# Substitutions in a minibinder against a helix-turn-helix protein

Target sequence: MIEEIRIAGSRSPTRIDQMVGEKIRELRTAQNFTLSELGQELGISHQQLQKYETGTNRLSAGMLASVARVLRVPISELFQDAEAGTPDKRDPVTEARARCHTLVDRTNSVGKLETMAKVLRALSTD

Starting binder sequence: SNDDDIRRYRAVLRVEDEKGNVRIYYVEISINKKTGDIEILVTKGMPSPVKNIIVFAALALREEDYDLFELGIASLKEVPGLKVEIIFEEVN

The two are predicted to dock like this:
Amino acid sequence: MIEEIRIAGSRSPTRIDQMVGEKIRELRTAQNFTLSELGQELGISHQQLQKYETGTNRLSAGMLASVARVLRVPISELFQDAEAGTPDKRDPVTEARARCHTLVDRTNSVGKLETMAKVLRALSTD
Amino acid sequence: SNDDDIRRYRAVLRVEDEKGNVRIYYVEISINKKTGDIEILVTKGMPSPVKNIIVFAALALREEDYDLFELGIASLKEVPGLKVEIIFEEVN
């Protein structure tokens, strides 16, 4: 038997656009990105990012690759059902780790990064 | 003919799971050059990570981004728990 997947060329939302958009929003919020912050990392406006997250813009392979890179997930994960990936309180370490990575990744000062490293070393106690 | 308006990619995938079960999956991606519409036909039962990579590859083909298409194809070999081999492929 054959399964068919259709992706529209127009700006009309499809089930896949909505599913992927919801997953992107889920991952973004789990990593403590605002729309403006993630938009800046992707090189797009927060309004354009919001359209991707609400499924009103059609999927772009280039955008999906950039999202996967910035959010540090495999491309295939962006297509998973958002309900199956709905966050629950059983994953607090993953969320905290993502917040730490975001803070470090956004720091652009060598002096500040060196200070962060010293604090992290002291906290890890090893 | 229909080739003037439709770009097609066809492939046959050999997928082996961790138990040694081997399955053959057919893939056809059709892109309407006028509308940008994509139709993907796959053998039912294709593992979801493989199918999701095929969707990504189809988007890359529509954008004519062959580097991203090759990234998608290479990613098939990186699916945990599966050995994926392309045993036939054709672009028209």

The target is a helix-turn-helix domain-containing protein from Alphaproteobacteria, and the binder has 92 residues. In the starting complex, the binder's third strand pairs with the target's N-terminal strand through backbone hydrogen bonds to Glu3, Ile5 and Ile7. The binder's first helix lies against a largely nonpolar patch that includes target Ala61, Ile75 and Phe79. All structures and binding effects described here, however plausible, are computed predictions and have not been measured.

## Design 1: N52T and F56L

Q: What follows when two side chains in the binder's first helix become smaller?

A: The design is predicted to bind worse than the start, which remains the running best. Binder Asn52 originally hydrogen-bonds to the backbone of target Ser76, while binder Phe56 rests against target Ala61, Ile75 and Phe79. The variant cannot be placed reliably, so lost packing is only a possible cause, and either substitution could be responsible.

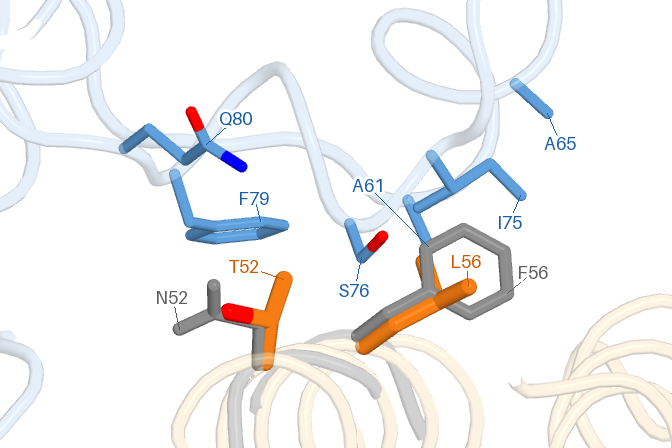
N52T and F56L are overlaid on the earlier pose near target Ala61, Ile75, Ser76 and Phe79, with old side chains gray, new ones orange and target residues blue. In every panel, a dashed line is a polar contact in that particular model; the text goes by what most predictions agree on, which may be fewer bonds.

## Design 2: E28Q and V42L

Q: What happens if the binder's second strand loses a charge and its third gains a longer side chain?

A: Predicted binding is about the same, and neither substitution is kept. Binder position 28 makes no lasting target contact as either residue. Binder Leu42 reproduces valine's packing and backbone hydrogen bond with target Glu3.

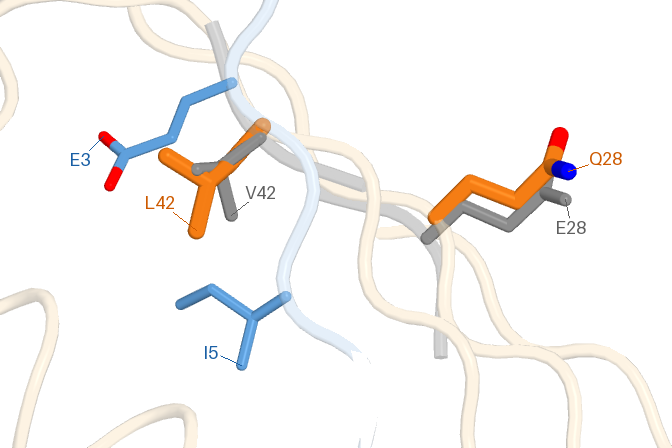
E28Q and V42L are shown with target Glu3 and Ile5.

## Design 3: N32H and E39R

Q: How does the binder fare with histidine in its second strand and a charge reversal in its third?

A: The modelled interaction hardly changes, so the start stays the running best. Binder position 32 has no steady contact before or after. Binder Glu39 forms a salt bridge with target Arg6 but lies near the like-charged target Glu4. Arginine keeps the packing against Glu4 and removes both the bridge and that repulsion, effects that may cancel.

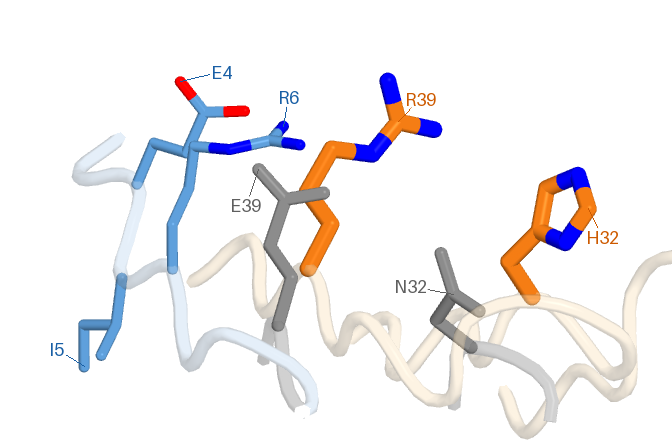
N32H and E39R are shown with target Glu4, Ile5 and Arg6.

## Design 4: V42L

Q: What does leucine at binder position 42 do alone?

A: It leaves predicted binding essentially unchanged and is not kept. Both residues touch target Glu3 and pair with its backbone. That hydrogen bond needs no side-chain atoms, which may explain the tolerance.

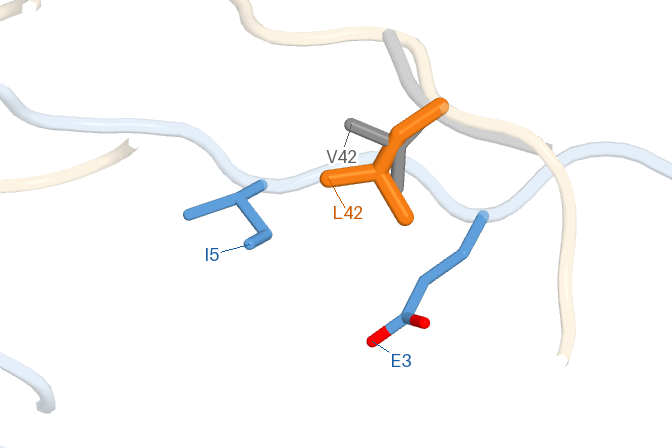
V42L appears beside target Glu3 and Ile5.

## Design 5: E63D

Q: Does shortening an acidic side chain in the binder's first helix matter?

A: The design is predicted to bind about as well as the running best, which stands. Binder Glu63 touches target Ser60 and Ala61 and hydrogen-bonds to the backbones of Ala61 and Gly62. Aspartate retains only the bond to Ala61, suggesting that the other contacts add little.

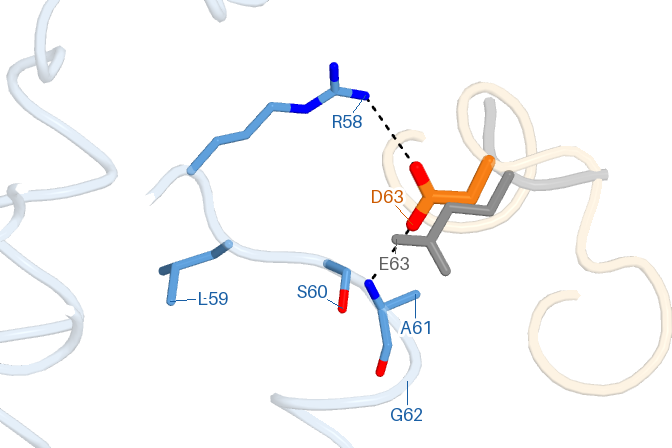
E63D is shown with target Arg58 through Gly62.

## Design 6: I40M

Q: What if flexible methionine replaces branched isoleucine in the binder's pairing strand?

A: The predicted stability of the complex is much the same, and the substitution is dropped. The backbone hydrogen bond to target Ile5 persists, so the strand pairing appears to accommodate either nonpolar residue. Binder Val42 stops touching the side of target Glu3 at no evident cost.

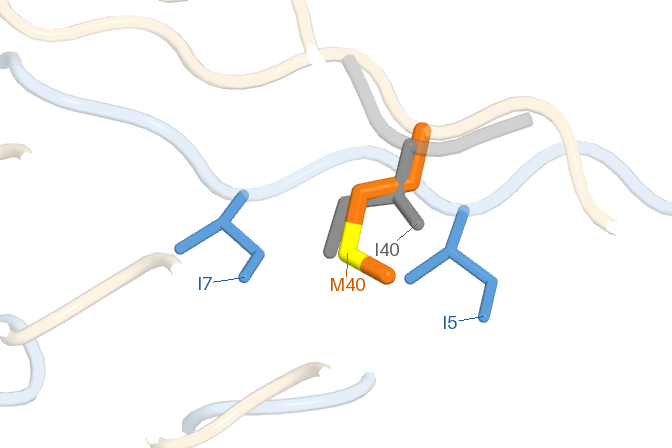
I40M appears with target Ile5 and Ile7.

## Design 7: I38M and N52V

Q: What comes of methionine in the binder's third strand together with valine in its first helix?

A: This is a poorer predicted binder, and the start is retained. Binder Ile38 originally pairs with and packs against target Ile7. Valine at binder position 52 lacks the amide that can hydrogen-bond to target Ser76. Either change could matter, but no dependable pose is available to show what is lost.

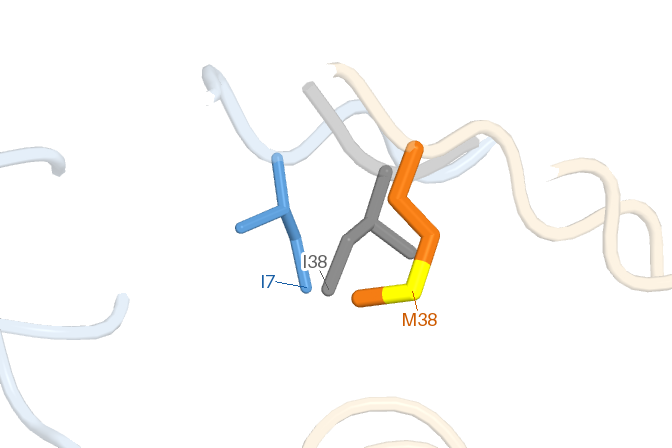
I38M is shown with target Ile7.

## Design 8: G72I

Q: What happens when a glycine in the binder's second helix becomes isoleucine?

A: The modelled interaction gets far stronger, and this design becomes the running best. Binder Gly72 has no steady target contact, whereas Ile72 packs against target Phe79. Covering that aromatic ring probably helps, and replacing glycine may also steady the helix.

The pose shifts as well, so the gain may extend beyond one contact. Binder Pro49 and Asn52 now hydrogen-bond to target Gln80. Binder Asn52 leaves target Phe79, and binder Phe56 leaves target Ala61 and Ile75.

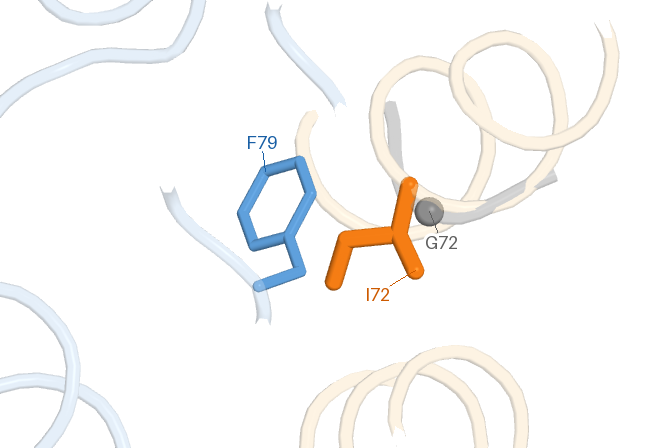
G72I is shown with target Phe79, the old binder overlaid on the new pose.

## Design 9: E39R

Q: With G72I carried forward, what does the third-strand charge reversal do alone?

A: Predicted binding stays level, and binder Glu39 is retained. Arginine still touches target Glu4, but now has a like-charged neighbor in target Arg6. With opposite target charges flanking this position, either binder charge seems to be a compromise.

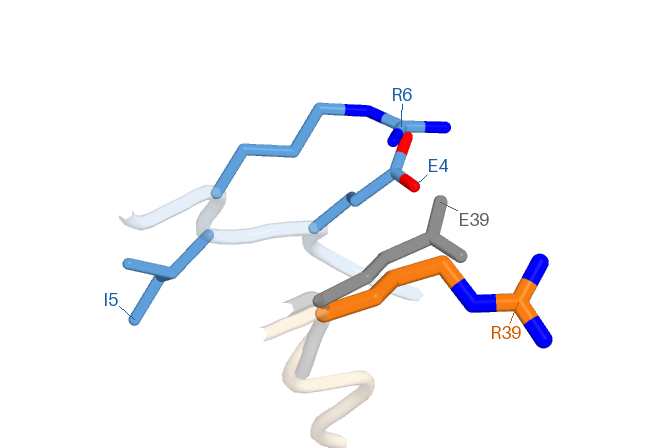
E39R appears with target Glu4, Ile5 and Arg6.

## Design 10: E39Q and F56I

Q: How does the binder respond to a neutral residue at strand position 39 and an aliphatic one at helix position 56?

A: The pair is predicted to weaken binding and is discarded. Binder Gln39 trades the salt bridge with target Arg6 for a hydrogen bond to Glu4. Binder Phe56 spans target Met19, Val20, Phe79 and Gln80, whereas isoleucine reaches Ile16 and Phe79. Since position 39 tolerates a charge reversal, the missing ring is the likelier cause, though it is not tested alone.

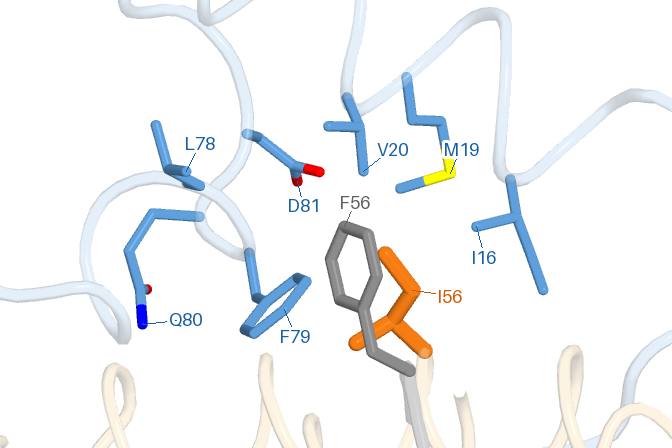
F56I is shown with target Ile16, Met19, Val20, Phe79 and Gln80.

## Design 11: I38Y and L71S

Q: What results from tyrosine in the binder's third strand and serine in its second helix?

A: The design is predicted to bind far worse, leaving the running best unchanged. Binder Leu71 normally sits among target Ala61, Leu64, Ile75 and Phe79, a nonpolar cluster that small, polar serine would probably fill poorly. Tyrosine may also be too bulky where binder Ile38 meets target Ile7. The variant's placement is uncertain, and the two effects cannot be separated.

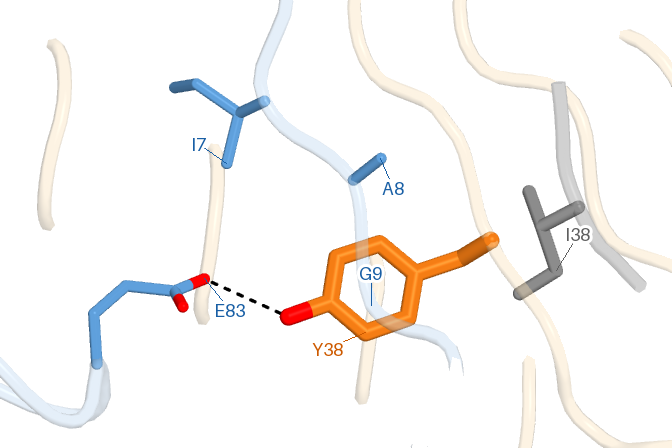
I38Y appears with target Ile7, Ala8, Gly9 and Glu83.

## Design 12: I40R and L59K

Q: What if positive charges replace nonpolar residues in the binder's third strand and first helix?

A: They are predicted to destabilize the complex greatly and are not kept. Binder Arg40 forms a salt bridge with target Glu4 but loses the backbone bond to Ile5. Binder Lys59 gives up leucine's packing against target Ile7 and Ile16, instead bridging to target Asp17 and hydrogen-bonding to the backbone of the target's own Leu59.

The pose moves, and binder Asp37 and Ile38 lose their hydrogen bonds to target Gly9 and Ile7. The new salt bridges apparently cannot repay the lost strand pairing and nonpolar packing.

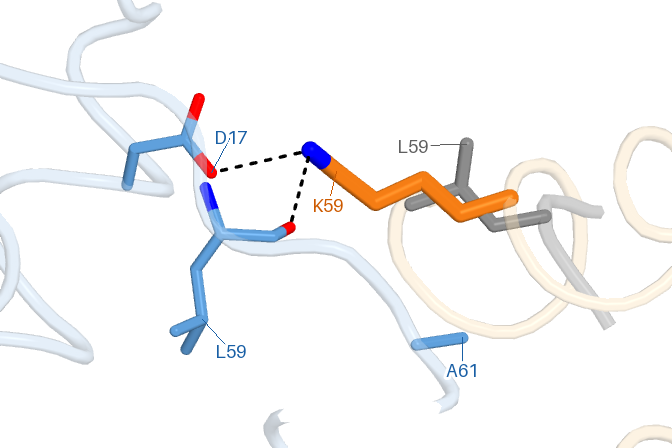
L59K is shown with target Asp17, Leu59 and Ala61, the old binder overlaid on the new pose.

## Design 13: F56Y and E63D

Q: What follows when the binder's first helix gains a ring hydroxyl and a shorter acid?

A: The result is a better predicted binder and the new running best. Binder Tyr56 preserves the ring's contacts with target Met19, Val20, Phe79 and Gln80 and adds a hydrogen bond to the Gln80 backbone. Binder Asp63 keeps the salt bridge that glutamate makes with target Arg58 in this pose and also packs against it. Either substitution may contribute, because E63D was neutral alone only in the starting pose, where it had different partners.

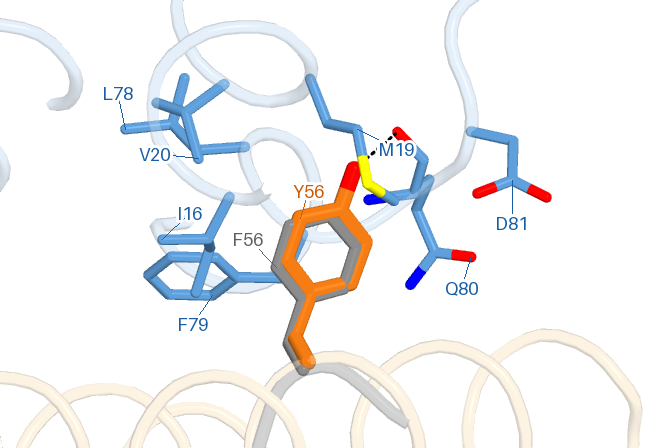
F56Y appears with target Met19, Val20, Phe79 and Gln80.

## Design 14: K51Y

Q: With F56Y, E63D and G72I in place, what does exchanging a first-helix lysine for tyrosine do?

A: The modelled interaction gets weaker, so binder Lys51 stays. Both residues lie against target Glu3 and Ile5, but tyrosine replaces the salt bridge to Glu3 with a hydrogen bond. Binder Pro49 and Asn52 also lose hold of target Gln80. These losses seem to outweigh new contacts elsewhere, including a hydrogen bond from binder Ser48 to target Asp81.

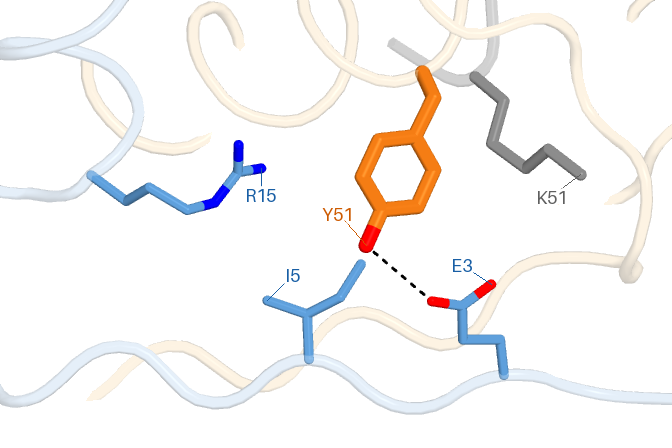
K51Y is shown with target Glu3, Ile5 and Arg15.

## Design 15: I38T and D63S

Q: How do small hydroxyl side chains fare at binder strand position 38 and helix position 63?

A: Together they are predicted to weaken binding, and neither is adopted. Binder Thr38 keeps the backbone bond to target Ile7 but no longer packs against it. Binder Ser63 loses the salt bridge and packing with target Arg58 and only grazes Thr14. Either loss could explain the result.

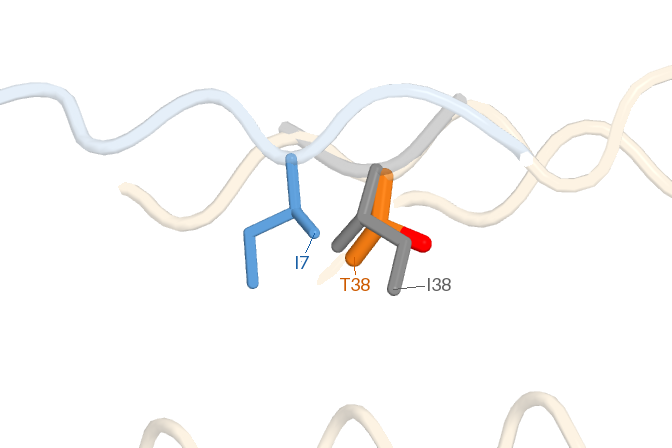
I38T appears beside target Ile7.

## Design 16: V79Q

Q: What happens when glutamine replaces valine in the loop after the binder's second helix?

A: The substitution is predicted to destabilize the complex, and the running best stands. Binder Val79 only brushes target Ser76. Glutamine hydrogen-bonds to that serine, but binder Ile53 loses its contact with it. The new bond may gain little over bonding to water while disturbing nearby packing.

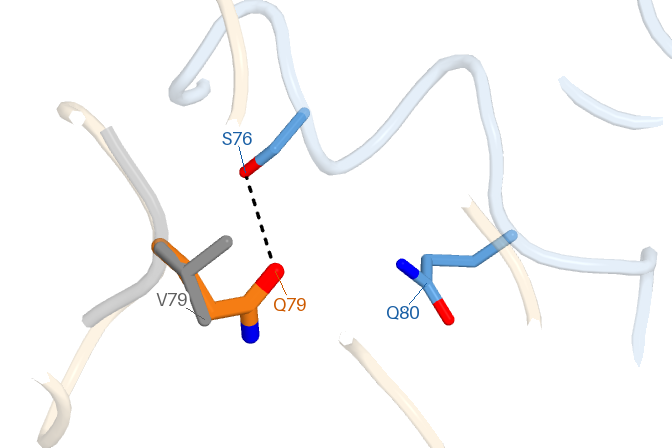
V79Q is shown with target Ser76 and Gln80.

## The overall best design

Design 13, carrying F56Y, E63D and G72I, is the best overall. It is predicted to bind far better than the start, with a confidently modelled interface.

Final binder sequence: SNDDDIRRYRAVLRVEDEKGNVRIYYVEISINKKTGDIEILVTKGMPSPVKNIIVYAALALRDEDYDLFELIIASLKEVPGLKVEIIFEEVN

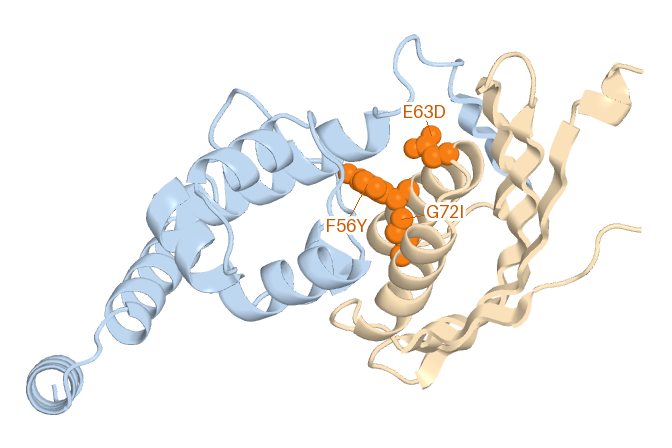
The whole final complex shows the target in pale blue and the binder in pale orange, with the F56Y, E63D and G72I side chains as orange spheres.

## What this target wants from a binder

The predictions favor a binder strand whose positions 38, 40 and 42 pair with target Ile7, Ile5 and Glu3. Position 40 accepts isoleucine or methionine, 42 accepts valine or leucine, and 39 takes either charge. Isoleucine is the safest choice at 38, although its replacements all came with a second substitution.

On the binder's helices, the predictions favor nonpolar coverage of target Phe79 and its surroundings. Isoleucine at 72 has the clearest support. Paired substitutions also point to leucine at 59 and 71, an aromatic ring at 56, preferably tyrosine, and asparagine at 52. Lysine at 51 and an acid at 63 complement target Glu3 and Arg58.

They disfavor putting charges at binder positions 40 and 59 together, shrinking the side chains that cover nonpolar target surface, and placing glutamine at 79. New polar contacts look most useful when existing packing, salt bridges and strand pairing survive alongside them.